The target is a response regulatory domain-containing protein from Pseudomonadota.

Target sequence: MTAEPNEDILQGARVLVVEDEAAISMLLEDMLLDFGCDVVGPAARLATALEMAEGESFDVAILDVNVAGEPIYPVAETIARRALPLIFSTGYGGAGIREPFRDRPVVQKPFSQADLKRTLISAIRTARG

Starting binder: SDDDDDERRRRIAIENARRLLDRFERFARAARHHHDEEDLRELERMLRFIFLYVIYMIRRYFL

Folding the sequences together gives this model.
Amino acid sequence: MTAEPNEDILQGARVLVVEDEAAISMLLEDMLLDFGCDVVGPAARLATALEMAEGESFDVAILDVNVAGEPIYPVAETIARRALPLIFSTGYGGAGIREPFRDRPVVQKPFSQADLKRTLISAIRTARG
Amino acid sequence: SDDDDDERRRRIAIENARRLLDRFERFARAARHHHDEEDLRELERMLRFIFLYVIYMIRRYFL
């Protein structure tokens, strides 16, 4: 059995969400449900995000660059060690992404449903290539 | 320009608020025929979320 590469890439995908702003995490869940995704989390704190990044089964992660005042990079490193794709969510006027993650897909807040969908598909396709 | 980018961000933020309200309206219409406690709790949760998003949006993009 082989998944169709283009049309069904997000359907049934499990998405880890790390975001400390409740309003944004609910918006993300709403958009992800429309894509046919299953949401893992959301995790609002770095410690919870680390536990989930280590122990949960997921296909892609959405990582806010700053979670409750702490940098996200320990979580990103954990996910990268598992060879799983991730995207970053960055705030308006926020700092840039550090190496070695500068080439990972990024969605800038506020983001539309279309921006989020495109960015997630890009990350998954790059990981499968 | 910065002014054009700010206007675009405001439009997206408003569109996201509209999306959440539309979802609430659709759920409210569907729940009207059942009137159970779980539906009412979900409607309350949705309203609380919409309020928080609007406040967040105003603070980030309009002030």
């Amino acid at each position: 059995m082989t998944a169709e590469p283009n049309e069904d890439i997000l359907q049934g995908a499990r998405v880890l969400v790390v975001e400390d702003e409740a309003a944004i995490s609910m918006l993300l869940e709403d958009m992800l449900l429309d894509f046919g995704c299953d949401v893992v989390g959301p995790a609002a704190r770095l410690a919870t995000a680390l536990e989930m990044a280590e122990g949960e089964s997921f296909d892609v992660a959405i990582l806010d660059v700053n979670v409750a005042g702490e940098p996200i990079y320990p979580v990103a490193e954990t996910i990268a060690r598992r060879a799983l794709p991730l995207i970053f969510s960055t705030g308006y006027g926020g700092a840039g992404i550090r190496e070695p993650f500068r080439d990972r897909p990024v969605v800038q807040k506020p983001f539309s449903q279309a921006d989020l969908k495109r960015t997630l598909i890009s990350a998954i396709r790059t990981a499968r290539g | 320009s910065d002014d054009d980018d700010d206007e675009r961000r405001r439009r997206i933020a408003i569109e996201n608020a509209r999306r959440l309200l539309d979802r609430f309206e659709r759920f409210a219409r569907a729940a009207r025929h059942h009137h159970d406690e779980e539906d009412l709790r979900e409607l309350e949760r949705m309203l609380r979320f919409i309020f928080l998003y609007v406040i967040y949006m105003i603070r980030r993009y309009f002030l």

All structures and binding effects here are computed predictions, not experimental findings.

## Mutant 1: R9E/R19M

After R9E/R19M, the binder is predicted to show a large loss in affinity relative to the starting design. Both positions lie on helix 1, where R9 rests against target Y92 and P110. R19 forms salt bridges with target D30 and D34, hydrogen-bonds to Q113 and the D30 backbone, and touches M31. The mutant has no reliable pose. Losing those polar contacts may matter, but the two mutations cannot be separated.

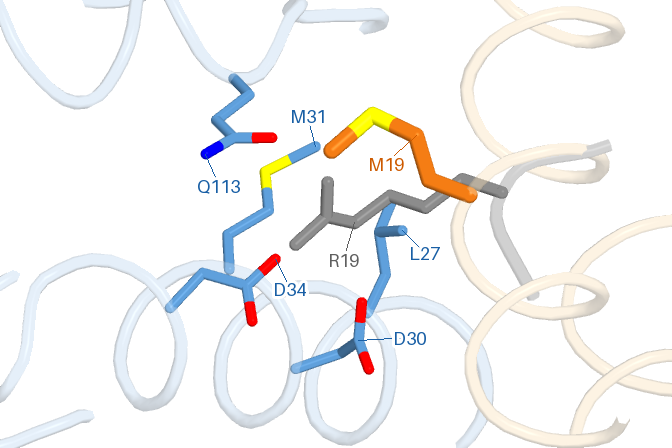
R19M laid onto the earlier pose, with the old side chain gray, the new one orange and target L27, D30, M31, D34 and Q113 blue. Here and below, any dashes link polar atoms that lie close in one sampled model; the description keeps to bonds found in a majority of the models.

## Mutant 2: Y53F

Y53F is expected to leave the binder binding less tightly. On helix 2, Y53 lies against target A23; phenylalanine keeps that contact and adds I24. Elsewhere, contacts shift, with binder R9 losing target Y92 and binder R23 gaining target E29. These exchanges do not clearly explain the loss.

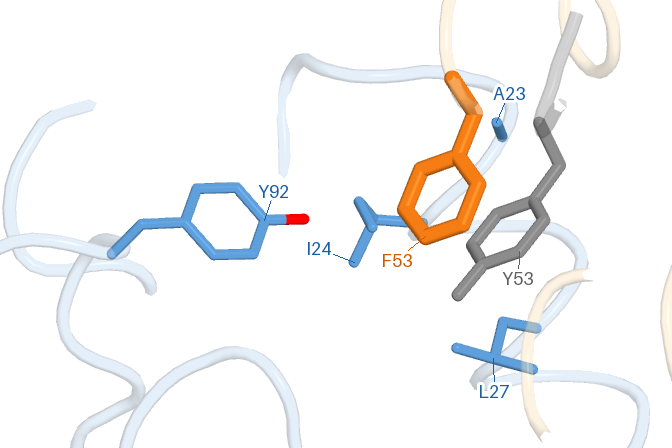
Y53F beside target A23, I24, L27 and Y92.

## Mutant 3: R19N

R19N leaves the binder's modelled hold on the target far looser than the running best's. The mutant cannot be placed reliably. Asparagine is short and neutral, so it probably cannot replace arginine's links to target D30, D34 and Q113.

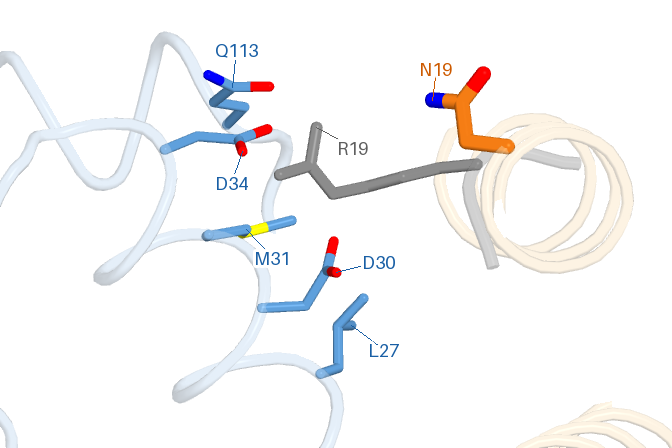
R19N laid onto the earlier pose, near target D30, D34 and Q113.

## Mutant 4: Y61M

The computed effect of Y61M on binding is detrimental. Near the end of helix 2, Y61 sits against target P110, whereas methionine only grazes target Y92. Aromatic rings pair well with proline, and losing that pairing plausibly outweighs the contacts helix 1 gains.

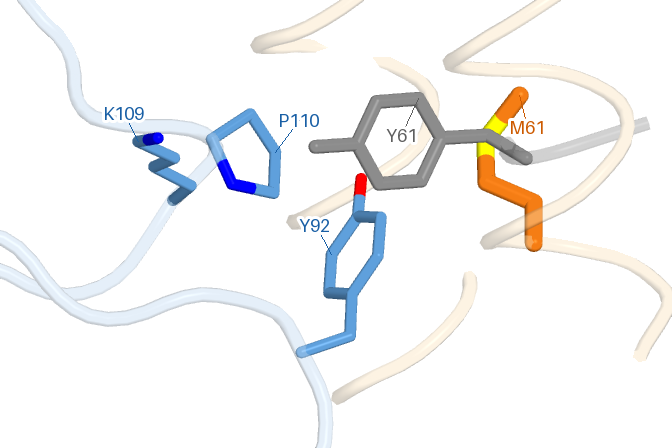
Y61M with target Y92, K109 and P110.

## Mutant 5: I12Y

After I12Y, predicted affinity falls far below that of the running best. I12, on helix 1, nestles against target P110 and F111. With tyrosine, no dependable pose emerges, suggesting that this spot suits a compact hydrophobic side chain and lacks room for a large ring.

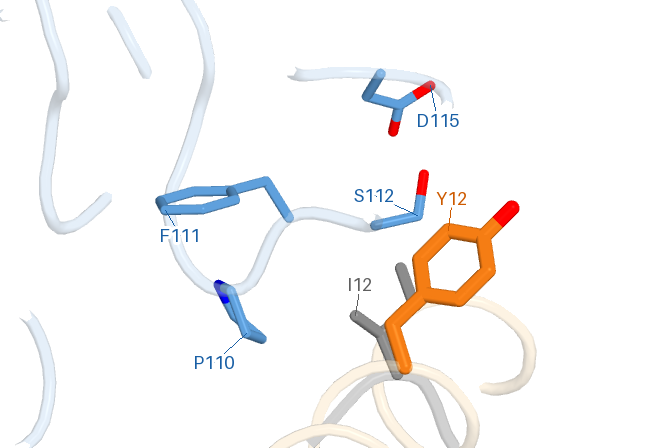
I12Y beside target P110, F111, S112 and D115.

## Mutant 6: R19K

R19K is predicted to leave the binder binding far less tightly. Although lysine keeps the positive charge, the complex has no well-defined arrangement. Charge alone seems insufficient: arginine's longer reach and branched set of hydrogen-bond donors are probably needed to engage target D30, D34 and Q113 together.

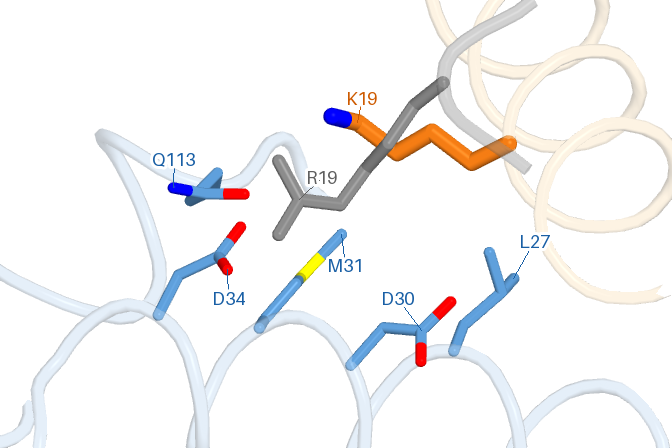
R19K facing target D30, M31, D34 and Q113.

## Mutant 7: R9Y

R9Y loosens the binder's computed hold relative to the running best. Tyrosine keeps the contact with target P110 but gives up Y92. Binder L20 and Y56 also lose target D30 and E21, respectively. New contacts, including a salt bridge from binder R8 to target D115, apparently do not compensate.

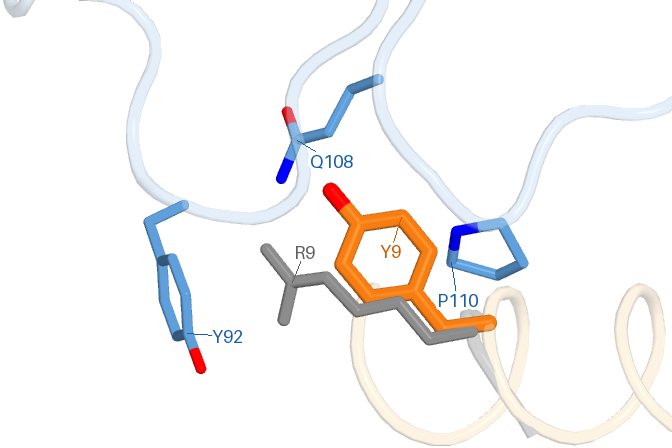
R9Y with target Y92, Q108 and P110.

## Mutant 8: D6R

The predicted effect of D6R on binding is unfavorable. D6, early in helix 1, hydrogen-bonds to target Y92, which arginine only brushes. Losing this bond may explain the decline, as may adding positive charge near the binder's arginines at positions 8 to 11. The starting design remains the running best.

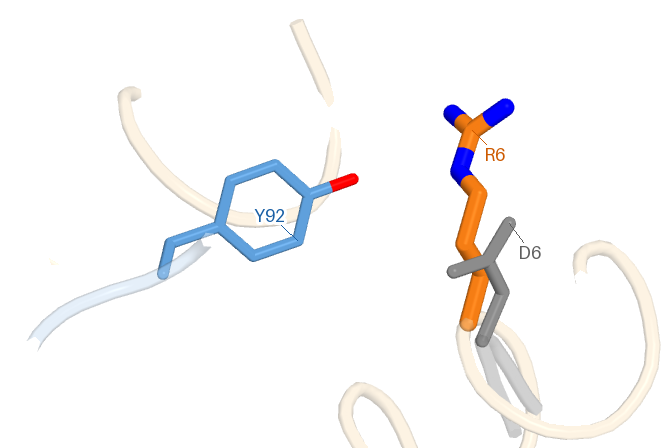
D6R near target Y92.

## Mutant 9: F49V

After F49V, the binder shows a predicted gain in affinity over the running best. On helix 2, F49 contacts only target M26, while valine meets A22, A23 and M26. The smaller side chain may let the helices settle closer to the target: binder R19 adds contacts with target L27 and D30, and binder R23 with M26, although binder Y56 loses E21 and I24. F49V is carried forward.

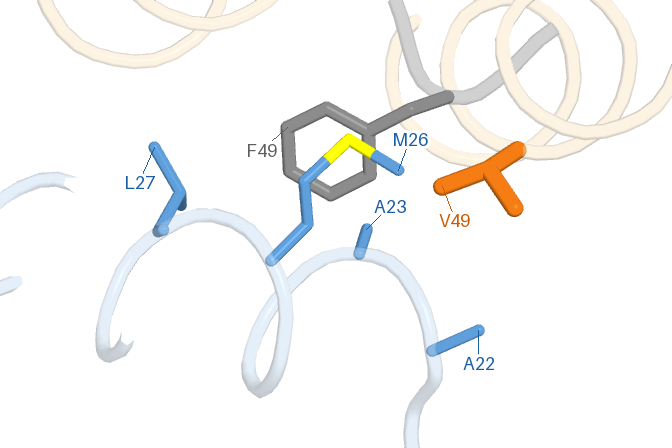
F49V beside target A22, A23, M26 and L27.

## Mutant 10: R23K

R23K is expected to leave the binder binding more tightly. In the running best, this helix 1 arginine pairs with target E29 and hydrogen-bonds to the M26 backbone. Lysine trades those links for a salt bridge to target D30 while still lying against M26 and D30. Its shorter reach may suit that aspartate better. R23K joins F49V in the running best.

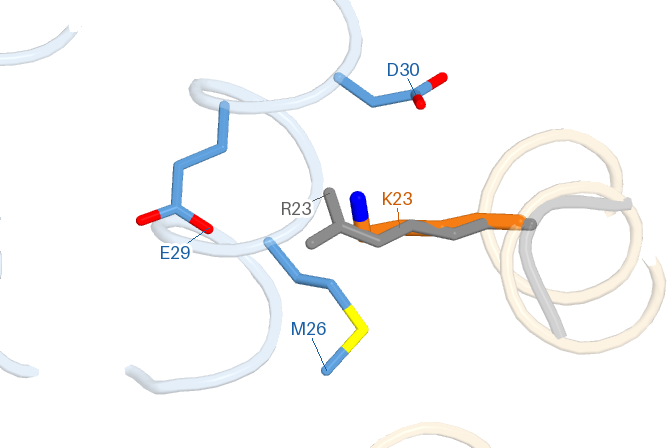
R23K with target M26, E29 and D30.

## Mutant 11: N16L/R19N

N16L/R19N leaves the modelled hold much looser than the running best's. No trustworthy pose remains. On helix 1, N16 touches target L27 and hydrogen-bonds to the F111 backbone, a bond leucine's side chain cannot make. Since R19N alone is highly damaging in mutant 3, the contribution of N16L is unknown.

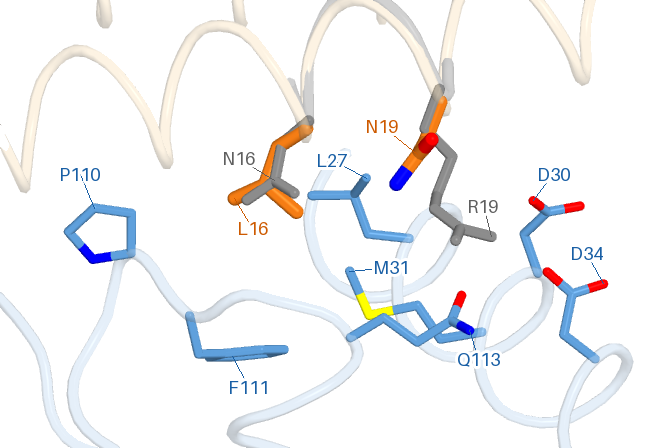
N16L/R19N laid onto the earlier pose, near target L27, D30, D34, F111 and Q113.

## Mutant 12: M46K

The computed effect of M46K on binding is strongly detrimental. M46, on helix 2, leans on target M26, and so does lysine, so the contacts alone do not explain the drop. One possibility is the cost of placing a charge against a hydrophobic side chain.

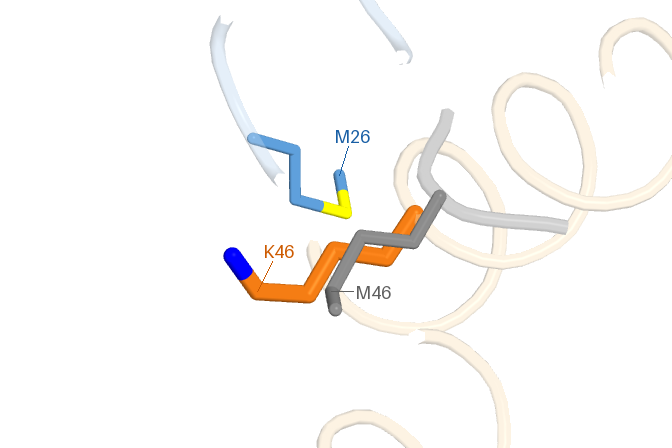
M46K beside target M26.

## Mutant 13: F27R/Y56R

After F27R/Y56R, the binder is predicted to gain affinity over the running best. On helix 2, Y56 has no lasting target contact at this stage, whereas R56 lies against target E21 and forms a salt bridge with it. Position 27, on helix 1, makes no stable contact with either side chain. The new charge pair is a plausible cause, but neither mutation is tested alone. Both are carried forward.

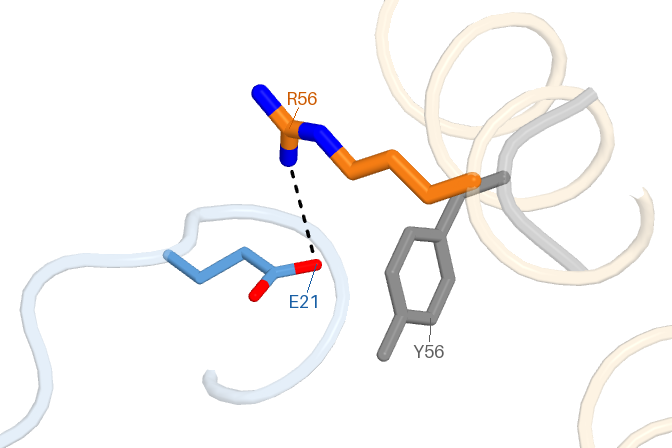
Y56R with target E21.

## Mutant 14: Y53F

Y53F is now expected to leave the binder binding about as tightly as the running best. Phenylalanine retains target A23 and adds L27. The contrast with mutant 2 suggests that the hydroxyl's value depends on the surrounding interface. Y53 is kept.

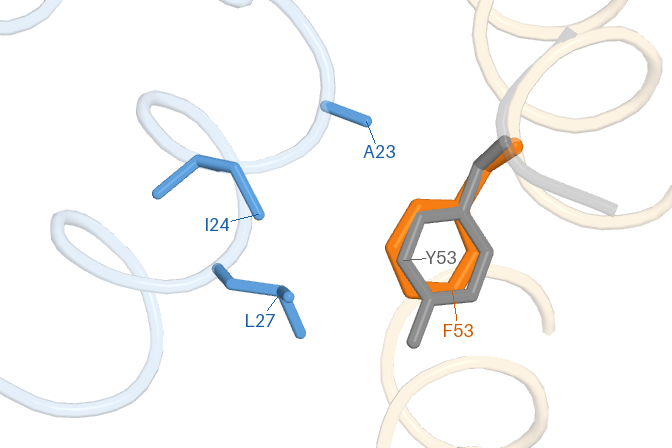
Y53F beside target A23, I24 and L27.

## Mutant 15: D6F

D6F leaves the binder's predicted hold roughly as it is. D6 no longer bonds steadily to target Y92 in the running best, and phenylalanine finds no partner either, which may explain the tolerance. Binder Y61 loses target Y92 without evident cost. D6 stays.

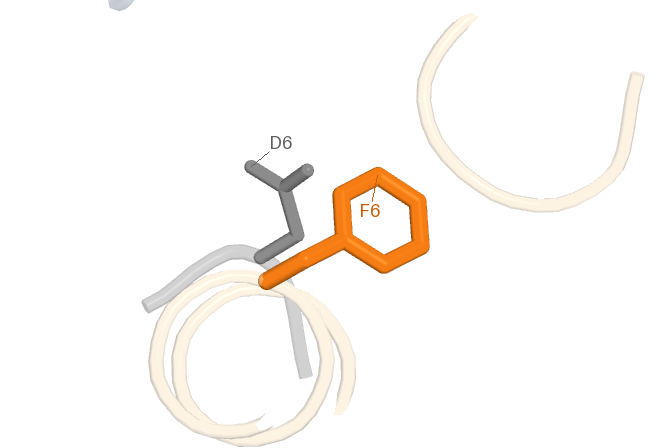
D6F, with no target residue close enough to draw.

## Mutant 16: M46K

The modelled effect of M46K on binding is again severely detrimental. This time lysine loses the contact with target M26. Binder I50 picks up M26, but binder K23 loses it, and the salt bridge from binder R26 to target D30 disappears. Both M46K mutants fit a preference for a nonpolar side chain here, and M46 is retained.

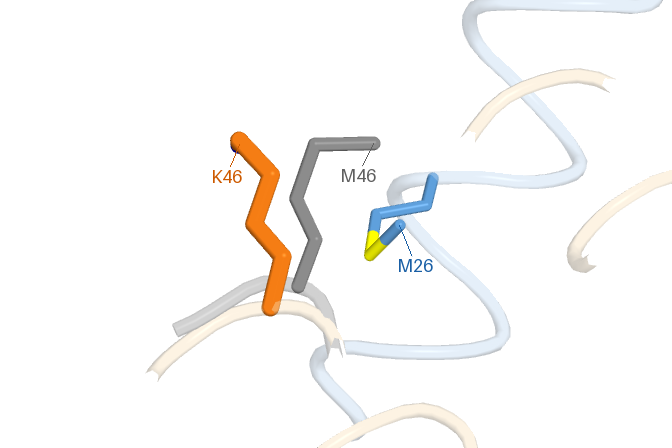
M46K with target M26.

## Mutant 17: R60K

After R60K, predicted affinity is about level with the running best. R60, late in helix 2, rests on target Y92 and hydrogen-bonds to it, while lysine scarcely reaches it. That interaction apparently adds little net strength. R60 stays.

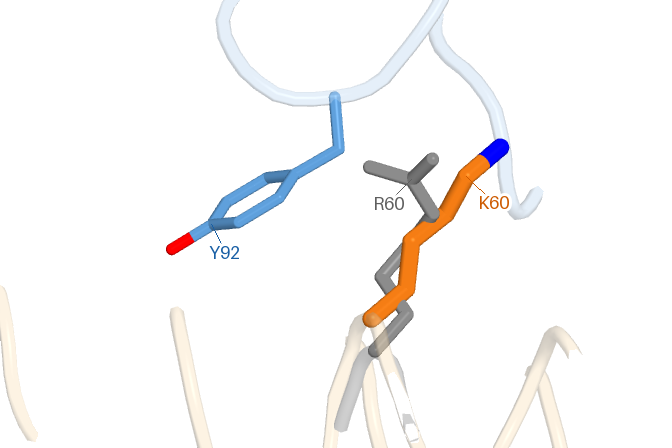
R60K near target Y92.

## Mutant 18: F24Y

F24Y is expected to leave binding about as tight as before. Neither ring at this helix 1 position engages the target consistently, so the added hydroxyl probably has little to act on. The mutation is not kept.

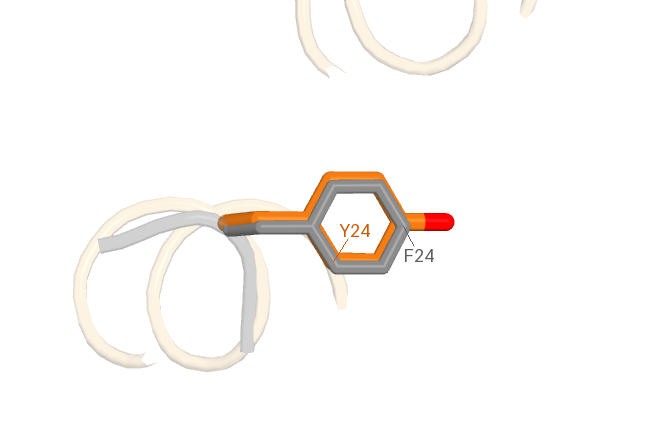
F24Y, with no target residue near enough to show.

## Mutant 19: D4E/A30R

D4E/A30R leaves the computed hold essentially unchanged versus the running best. Both helix 1 positions lack persistent target contacts before and after, consistent with a neutral result. Neither mutation is carried forward.

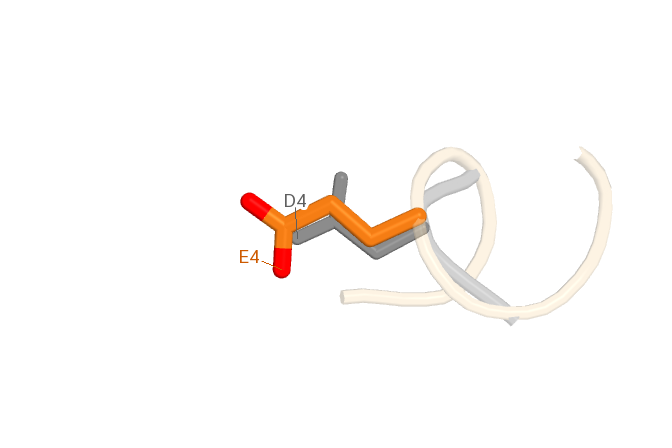
D4E, with no target residue within drawing range.

## The overall best

The best design is mutant 13, which carries R23K/F27R/F49V/Y56R and is predicted to bind far better than the starting design.

Final sequence: SDDDDDERRRRIAIENARRLLDKFERRARAARHHHDEEDLRELERMLRVIFLYVIRMIRRYFL

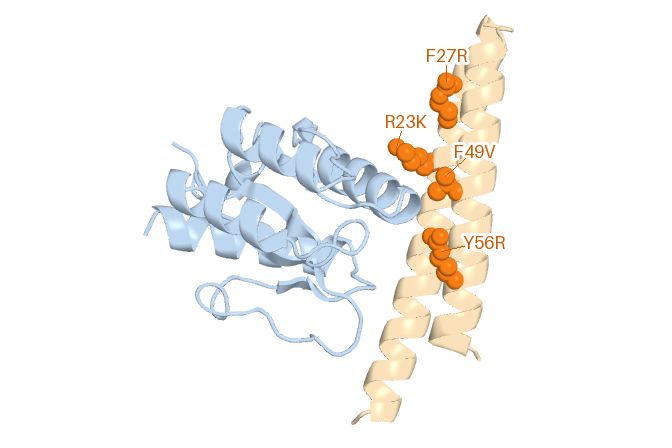
The final complex, with the target pale blue, the binder pale orange and side chains that differ from the start as orange spheres.

## What this target wants

On helix 1, the predictions favor arginine at binder position 19, spanning target D30, D34 and Q113; even lysine is a poor substitute. Lysine is preferred over arginine at 23, where it joins binder R26 in pairing with target D30. Along target P110 and F111, the favored design has R9, a compact hydrophobic I12, and N16 donating a hydrogen bond to the target backbone, though N16 is never tested alone.

On helix 2, the predictions favor nonpolar side chains facing target A22, A23 and M26: methionine at binder position 46, a small valine at 49, and a ring at 53, with tyrosine the safer choice. An aromatic Y61 suits target P110. Binder R56 complements target E21, although its predicted benefit is seen only together with F27R.

The changes to avoid, by these predictions, are replacing R19, putting a bulky ring at 12 and placing lysine at 46, with smaller penalties for R9Y and Y61M. In the final background, the substitutions tried at binder positions 4, 6, 24, 30 and 60 make little predicted difference.